# Nanobody variants against a Streptomyces anti-sigma factor antagonist

Target, an anti-sigma factor antagonist from Streptomyces (possibly a single domain of it): MDVTAGRGRCGVGVEAGEVTWVRVRGEMDPVGARTLRRALLEALERPGTREVAVDLRELVFCDSAGLNALLVARLVAVAGGRVLRLVAPGRQVTRLLEITGADCVFTVGDR

Starting nanobody binder, numbered sequentially along the chain: QVQLVESGGGSVQPGGSLRLSCVVSGYTLSKMTIGWFRQVPGKGLEWVSGIYSPVGQTYYADSVKGRFTISQDNAKNTVYLQMNSLKPEDTAMYYCAAQPVRRGSGSSTPYWGKGTQVTVSS

A model of the two together, with the target as the first chain:
């Protein structure tokens, strides 16, 4: 599901399954952050999903609102016994995670 | 050993207010990510609010935004949830959960409190 229509410069797509992929692209803004948060929480509540993989490869800019969406999802994932994994964050996103210390609380991979 | 203890729950009429506390021991609050969750019997956990303590950033579920305020007092190693304009649908057991922000936390289980009951009678 792609929820980018009419909503800023950030796109969020969802491919549901046992591993649900949430693909984020563009530049995060407040609308995009709310969209991302809802998508992540819905994925984590889905009965058939055991893992949510957040593909950040095409996210070129993330701010504190985007980071908060990820942190909320992390807490909800562990509350529900689900796995949350970040995939392929770019340079700016990686730097944001490092500066804030949040890199310590996520599982991050290339795939 | 990290422990979280909630308090401040109780019964209140619609429109009332309560303040929940989550006292953290065994780890420095300013280096944790902390959230409030609630559960109605027979339903799943619902996320309510969170704070990323290293930078003080707060966030809220849509259902409580504008009515609830999360805050921290680092000197007391305590997180608060001020709940105003309470509604019958806010009735639930409220839990705090926390994850240390440190190397390796991405693979560790969060710490949970035992919960505190909030009842809003209509």
């Amino acid at each position: 599901m792609d929820v980018t229509a009419g909503r800023g410069r950030c796109g969020v797509g969802v491919e549901a399954g046992e591993v649900t992929w949430v693909r984020v692209r563009g530049e995060m803004d407040p609308v995009g952050a709310r969209t991302l948060r809802r998508a992540l929480l819905e994925a984590l509540e889905r009965p058939g999903t055991r893992e949510v993989a957040v593909d950040l490869r095409e996210l070129v800019f993330c701010d504190s609102a985007g980071l908060n969406a990820l942190l909320v999802a992390r807490l909800v994932a562990v509350a529900g016994g689900r796995v949350l994994r970040l995939v392929a964050p770019g340079r700016q996103v990686t730097r944001l995670l490092e500066i804030t210390g949040a890199d310590c609380v996520f599982t991050v991979g290339d795939r | 050993q990290v422990q979280l203890v909630e308090s401040g729950g109780g019964s209140v009429q619609p429109g009332g207010s309560l303040r929940l506390s989550c006292v953290v021991s065994g780890y420095t609050l300013s280096k944790m990510t902390i959230g409030w969750f609630r559960q109605v019997p027979g339903k799943g956990l619902e996320w309510v609010s969170g704070i990323y303590s290293p930078v003080g950033q707060t966030y809220y579920a849509d259902s409580v935004k504008g009515r609830f305020t999360i805050s921290q007092d680092n000197a007391k190693n305590t997180v608060y949830l001020q709940m105003n304009s309470l509604k019958p649908e806010d009735t639930a057991m409220y839990y705090c959960a926390a994850q240390p922000v440190r190397r390796g936390s991405g693979s560790s289980t969060p710490y949970w409190g035992k919960g505190t009951q909030v009842t809003v009678s209509s």

All structures and outcomes here are predictions, not measurements, and real binding may differ.

## Variant 1: Y52F + Q57I + R102G

With Y52F + Q57I + R102G, predicted binding is improved over the starting design. In CDR2, Phe52 still lies against target Leu71 and Thr100, but loses the tyrosine's contact with target Ala102 and its hydrogen bonds to the Thr100 and Ala102 backbone. Ile57 packs on target Ser64, which the glutamine only grazed. Position 102, in CDR3, remains marginal, while binder Gln99 gains a hydrogen bond to target Arg74 and contact with Leu75. A more hydrophobic CDR2 may help, but no swap can be credited individually. All three are carried forward.

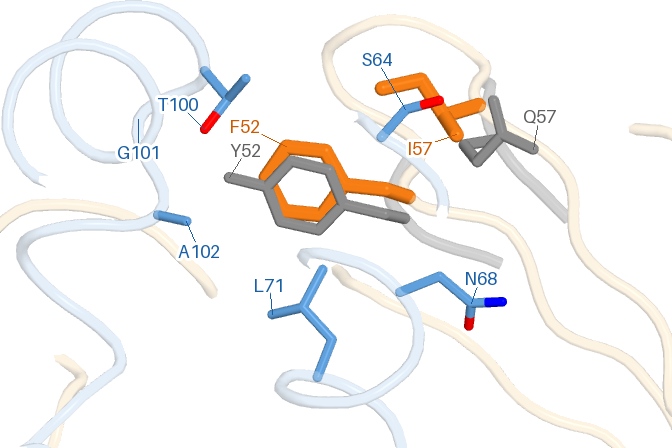
Y52F and Q57I near target Ser64, Leu71, Thr100 and Ala102, with old side chains in gray, new ones in orange and target residues in blue. Here and below, any dashes link polar atoms that lie close in one sampled model; some don't hold up in repeat predictions, and the text doesn't count them.

## Variant 2: G35R

G35R is computed to be strongly unfavorable. Gly35, in CDR1, has no steady contact with the target, and with arginine there the complex cannot be modelled with confidence. A long, charged side chain probably fits poorly so near the hydrophobic target residues Leu71, Val72 and Leu75. The glycine stays.

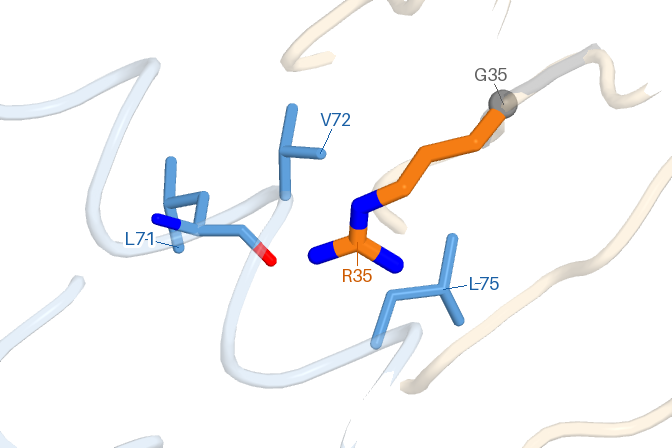
G35R laid onto the earlier design's pose, with target Leu71, Val72 and Leu75.

## Variant 3: G106E

G106E underperforms the best design so far in silico. Gly106 of CDR3 makes no lasting target contact in that design, and the glutamate variant yields no reliable binding pose. The contacts offer no explanation, though the loop may need glycine's backbone freedom. The swap is dropped.

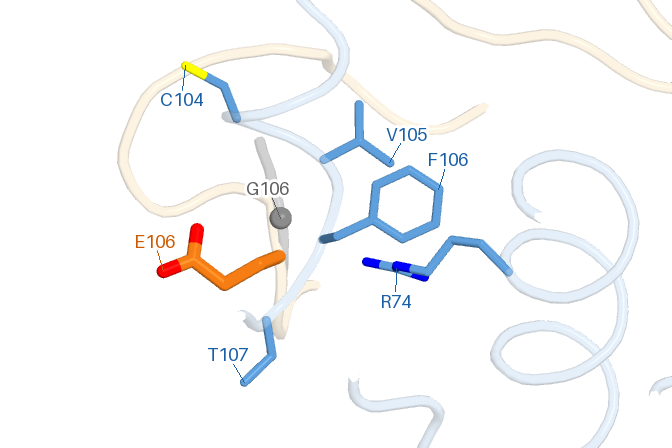
G106E with target Arg74, Cys104 and Val105.

## Variant 4: S107V

S107V leaves predicted binding essentially unchanged. Neither serine nor valine at this CDR3 position touches the target consistently, so the added hydrophobic surface apparently finds no partner. Ser107 is retained.

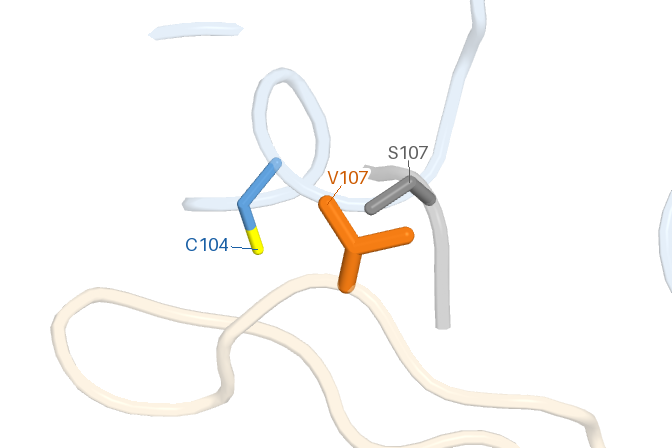
S107V near target Cys104, with the old binder laid onto the new pose.

## Variant 5: G102A

G102A is computed to be about neutral. Binder Gly102 brushes target Gly101 and Cys104, and the alanine brushes only Cys104. Elsewhere, binder Trp47, Tyr59 and the Tyr60 backbone gain contacts with target Val76, Leu71 and Arg37, respectively. Binder Gln99 and Pro110 lose target Leu75, and the Ser108 backbone loses its hydrogen bond to target Arg74. These changes may cancel, and the glycine is kept.

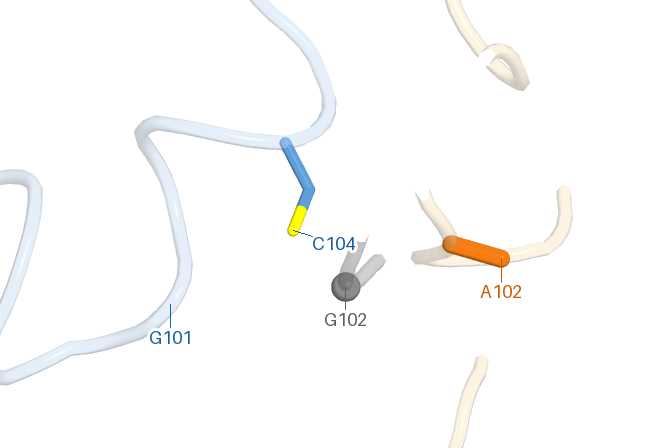
G102A beside target Gly101 and Cys104.

## Variant 6: Y59G

Computed binding goes down with Y59G. Tyr59, in CDR2, rests against Asn68 on a target helix, and glycine scarcely reaches it. Binder Ile57 picks up contact with that asparagine and binder Val55 with target Thr100, while binder Gln99 loses target Leu75. The neighbors seem unable to replace the surface of the aromatic ring, and the swap is discarded.

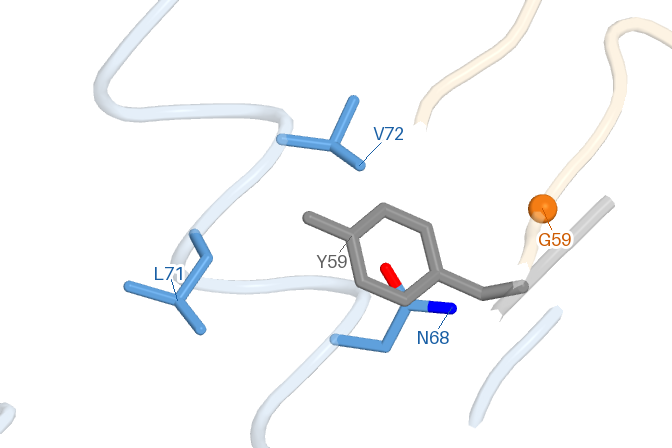
Y59G with target Asn68, Leu71 and Val72.

## Variant 7: Y59K

Predicted binding is much weaker with Y59K. Where the tyrosine packs on target Asn68, lysine leaves the binder without a dependable pose. Together with the glycine result, this suggests that the site favors a broad, uncharged ring, for which a long, flexible cation is no substitute. Tyr59 remains.

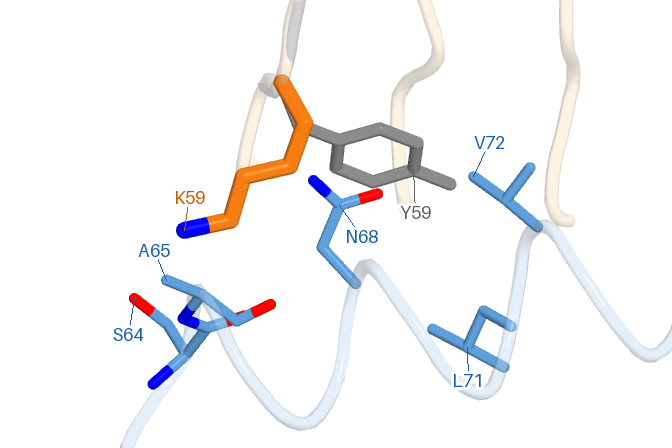
Y59K laid onto the earlier design's pose, with target Ser64, Asn68 and Val72.

## Variant 8: V101L

V101L outperforms the best design so far in silico. Val101, in CDR3, makes only glancing contact with target Val105, whereas leucine packs against target Leu71 and Ala102. Binder Gln99 also exchanges target Leu75 for Val105. The longer aliphatic side chain likely reaches a hydrophobic patch that valine is too short to cover. The swap joins those of variant 1.

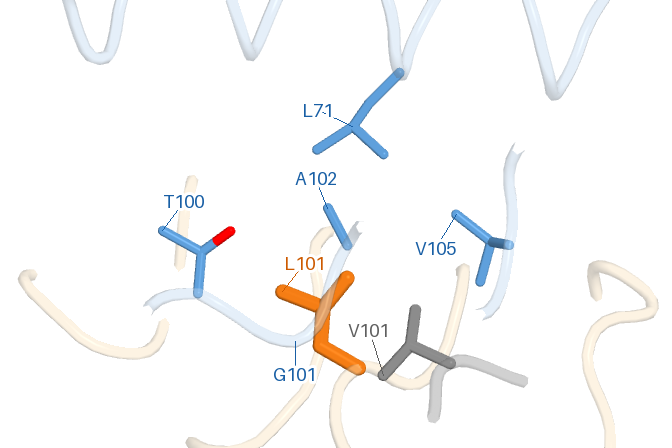
V101L among target Leu71, Ala102 and Val105.

## Variant 9: F52Y + Y59E + G102S

F52Y + Y59E + G102S sharply reduces predicted binding. In the best design so far, binder Tyr59 packs on target Ala65 and Asn68 and hydrogen bonds to Ser64 and to the backbone of Ser64 and Ala65. Glu59 abandons these for target Val72 and a salt bridge with Arg37, and the pose shifts. Binder Tyr52 trades packing on target Leu67 and Thr100 for Leu71 and a hydrogen bond to the Thr100 backbone. Binder Ser102 lacks the glycine's backbone hydrogen bond to target Gly101, and binder Leu101 loses target Ala102.

Losing Tyr59 is a plausible cause, given variants 6 and 7, but it is not isolated here. None of the swaps is kept.

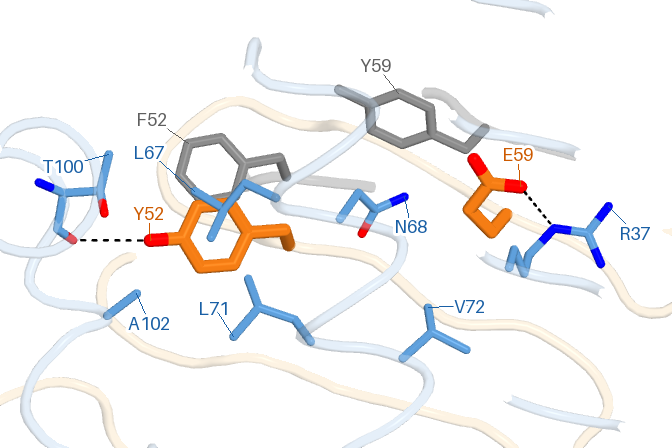
F52Y and Y59E with target Arg37, Leu67, Asn68, Leu71, Val72 and Thr100.

## Variant 10: S108I

Predicted binding is about the same with S108I. Ser108, in CDR3, contacts target Val105 and hydrogen bonds through its backbone to target Arg74, which isoleucine only skims. A new backbone hydrogen bond between binder Gly106 and target Cys104 may compensate. The serine stays.

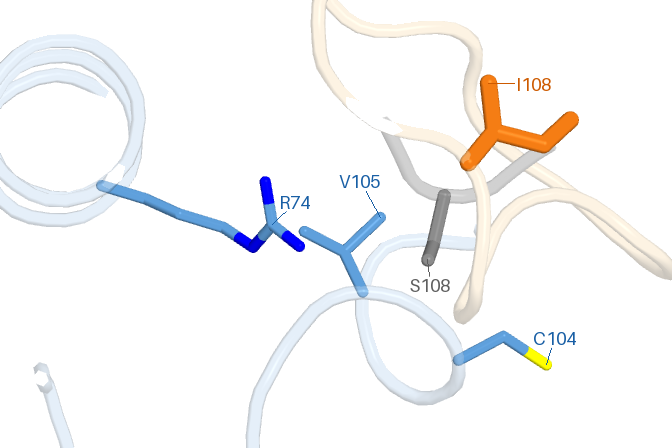
S108I near target Arg74, Cys104 and Val105.

## Variant 11: P110I

Computed binding goes down steeply with P110I. At this CDR3 position, both proline and isoleucine pack on target Leu75 and Val78. The variant even adds contacts, from binder Gln99 to target Arg74 and from binder Arg103 to target Cys104, so the contacts do not account for the loss. Proline's ring restricts the backbone and may hold the loop in a suitable shape. Pro110 is retained.

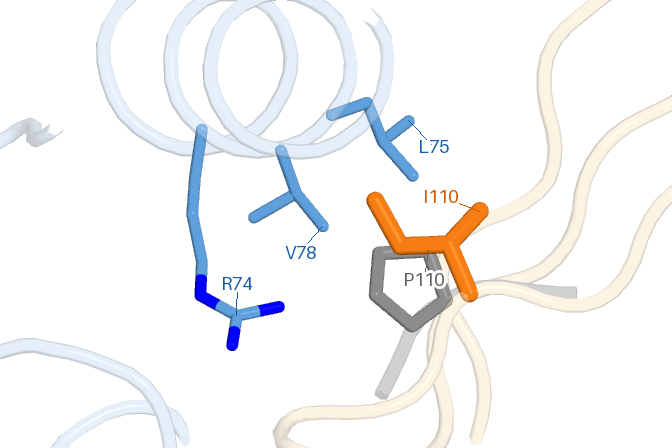
P110I against target Arg74, Leu75 and Val78.

## Variant 12: S108Q

S108Q performs on a par with the best design so far in silico. Like isoleucine, glutamine gives up the serine's backbone hydrogen bond to target Arg74 and its packing on Val105, keeping only faint contact with the arginine. No new contact appears, which suggests that these interactions contribute little. The swap is not adopted.

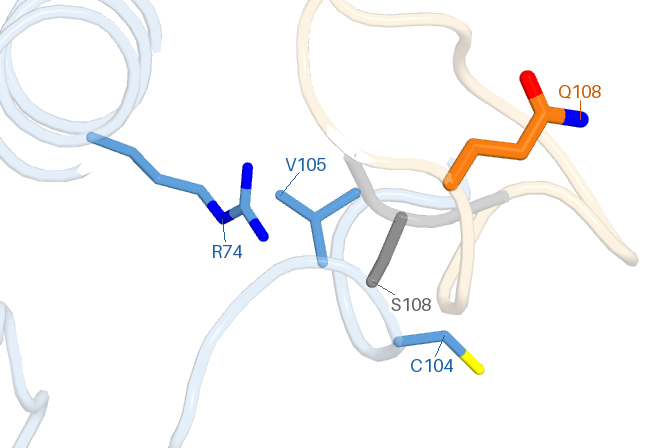
S108Q near target Arg74, Cys104 and Val105.

## Variant 13: L29I + L101F + S108A

L29I + L101F + S108A is computed to be unfavorable. Position 29, in CDR1, has no steady target contact with either residue, and binder Ala108 preserves the serine's contacts. Binder Phe101 lies on target Thr100 and Gly101 instead of the leucine's partners, Leu71 and Ala102. Binder Tyr59 loses its hydrogen bonds to target Ser64, while binder Gln99 regains target Leu75. The ring may fit the hydrophobic patch less well than leucine, although the other swaps could contribute. All three are dropped.

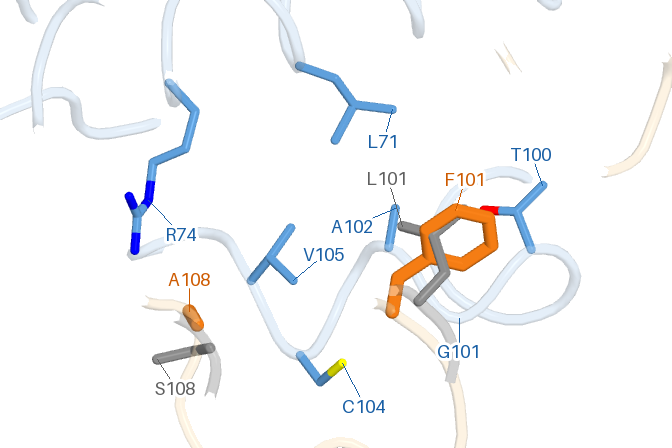
L101F and S108A with target Leu71, Arg74, Thr100, Gly101, Ala102 and Val105.

## Variant 14: R103K

With R103K, predicted binding is effectively unchanged. Arg103, in CDR3, has no consistent target contact in the best design so far, while lysine packs on target Cys104. The swap preserves the positive charge, and the added contact seems too minor to matter. The arginine is kept.

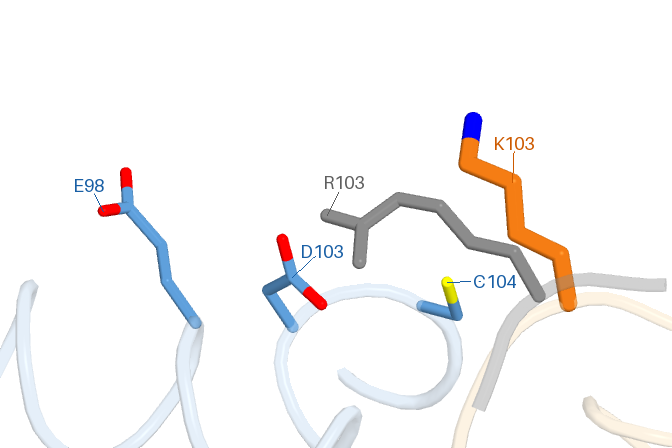
R103K near target Glu98, Asp103 and Cys104.

## Variant 15: T33V + G102Y + S108P

Predicted binding is weaker with T33V + G102Y + S108P. Val33, in CDR1, touches target Leu71 as the threonine does. Binder Tyr102 loses the glycine's backbone hydrogen bond to target Gly101 and hardly meets Cys104. Binder Pro108 packs on target Cys104 and Val105 but lacks the hydrogen bond to Arg74. Binder Arg103 gains a hydrogen bond to the backbone of target Glu98, while binder Leu101 loses target Ala102. A rearranged CDR3 could be responsible, but the swaps cannot be separated, and none is carried forward.

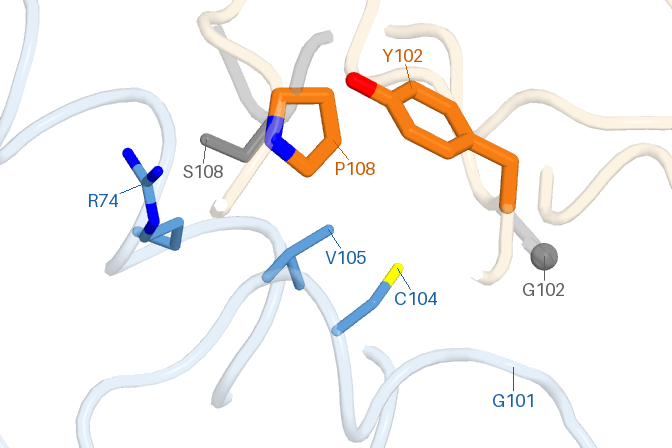
S108P and G102Y with target Arg74, Gly101, Cys104 and Val105.

## Variant 16: T33Y

Predicted binding is greatly improved by T33Y. Binder Thr33 reaches only target Leu71, whereas tyrosine packs along Asn68, Leu71 and Leu75 and hydrogen bonds to Asn68. These residues occupy successive turns of one helix, and tyrosine probably suits them by offering a ring to the leucines and a hydroxyl to the amide. Binder Asp62 also gains a salt bridge with target Arg34, and binder Arg103 packs on target Cys104, while binder Tyr59 loses its hydrogen bond to the backbone of target Ser64. This variant becomes the best design so far.

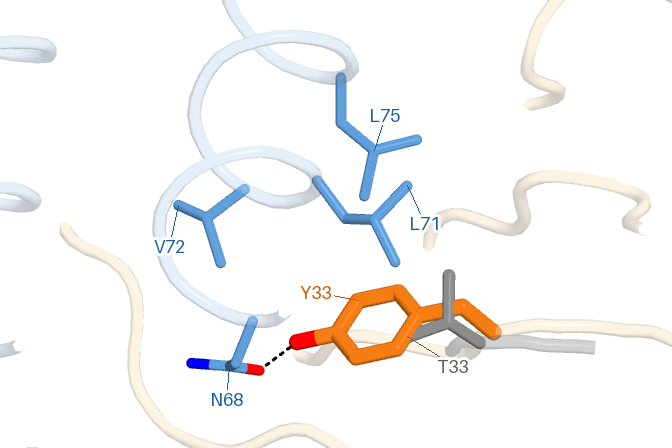
T33Y with target Asn68, Leu71, Val72 and Leu75.

## Variant 17: Y33W + Q99M + P110I

Y33W + Q99M + P110I underperforms by a wide margin in silico. Binder Trp33 still hydrogen bonds to target Asn68, and packs on Leu71, Val72 and Leu75. Met99, in CDR3, gives up the glutamine's hydrogen bond to target Arg74 and contact with Val105 for Leu71 and Leu75. Binder Ile110 keeps the proline's partners. Binder Phe37 loses target Val72 and Val76, and binder Ala97 loses target Leu75, which may reflect crowding. Because P110I is strongly unfavorable alone, the other swaps cannot be judged here. The set is discarded.

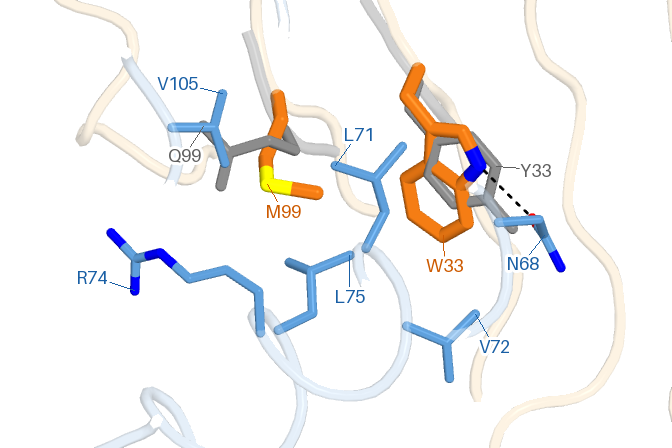
Y33W and Q99M with target Asn68, Leu71, Val72, Arg74, Leu75 and Val105.

## Variant 18: F52Y + R103N + P110I

F52Y + R103N + P110I makes predicted binding far weaker. Binder Phe52 now packs on target Ser64, Leu67, Asn68 and Leu71, whereas tyrosine contacts target Thr100 instead and hydrogen bonds to its backbone. Binder Asn103 loses the salt bridge that the arginine now forms with target Asp103, and only brushes Cys104. Binder Ile110 adds contact with target Arg74, but binder Ala97 and Leu101 lose target Leu75 and Ala102, respectively. P110I may again be enough to explain the decline, leaving the cost of the other swaps uncertain. None is kept.

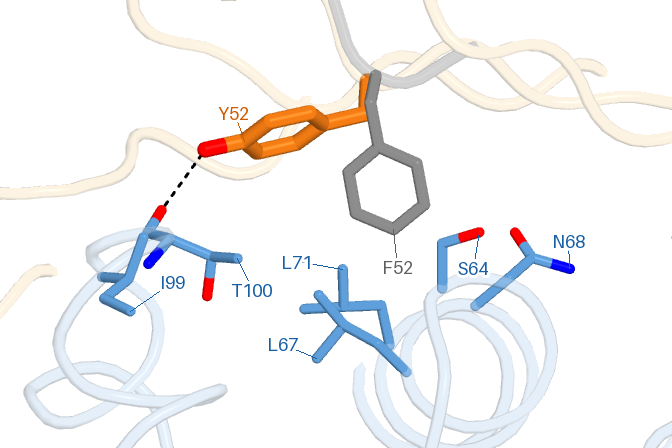
F52Y with target Ser64, Leu67, Asn68, Leu71 and Thr100.

## Final design

The best design overall is variant 16, which carries T33Y + Y52F + Q57I + V101L + R102G. Its predicted binding is much stronger than that of the starting design, and its interface is modelled with confidence.

Final sequence: QVQLVESGGGSVQPGGSLRLSCVVSGYTLSKMYIGWFRQVPGKGLEWVSGIFSPVGITYYADSVKGRFTISQDNAKNTVYLQMNSLKPEDTAMYYCAAQPLGRGSGSSTPYWGKGTQVTVSS

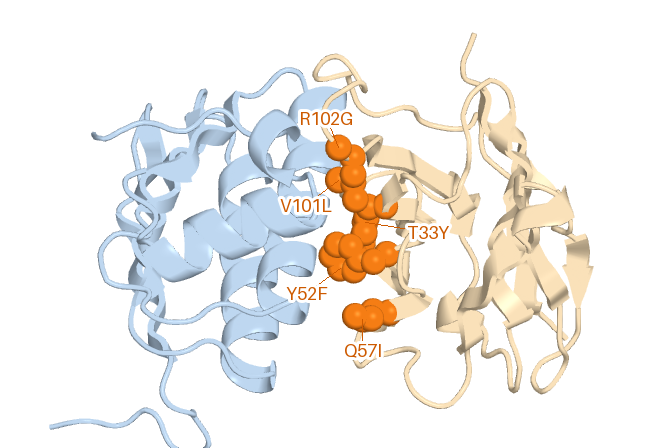
The final complex, with the target in pale blue, the binder in pale orange and side chains that differ from the start as orange spheres.

## What the predictions favor

The predictions favor aromatic and hydrophobic coverage of the target's helical surface from Ser64 to Ala79. Binder Tyr33 and Tyr59 combine ring packing with hydrogen bonds to target Asn68 and Ser64, respectively. Binder Phe52 lies against target Leu67 and Leu71, although its advantage over tyrosine is not isolated. Framework Phe37, Trp47 and Trp112, none of them varied, together cover target Val72, Leu75, Val76 and Ala79.

In CDR3, the predictions favor leucine at 101 against target Ala102, and proline at 110 against target Leu75 and Val78. Polar contacts border this surface: binder Gln99 with target Arg74, binder Asp62 with target Arg34, and binder Arg103 with target Asp103. Their individual value is not established.

The predictions argue against replacing binder Gly35 or Gly106 with a charged residue, giving up the ring of Tyr59, or exchanging Pro110 for isoleucine. Single swaps tried at binder positions 102, 103, 107 and 108 make little difference. The clearest computed gains come from enlarging a side chain already at the interface, as at 33 and 101, so that it reaches more of the hydrophobic surface around target Leu71.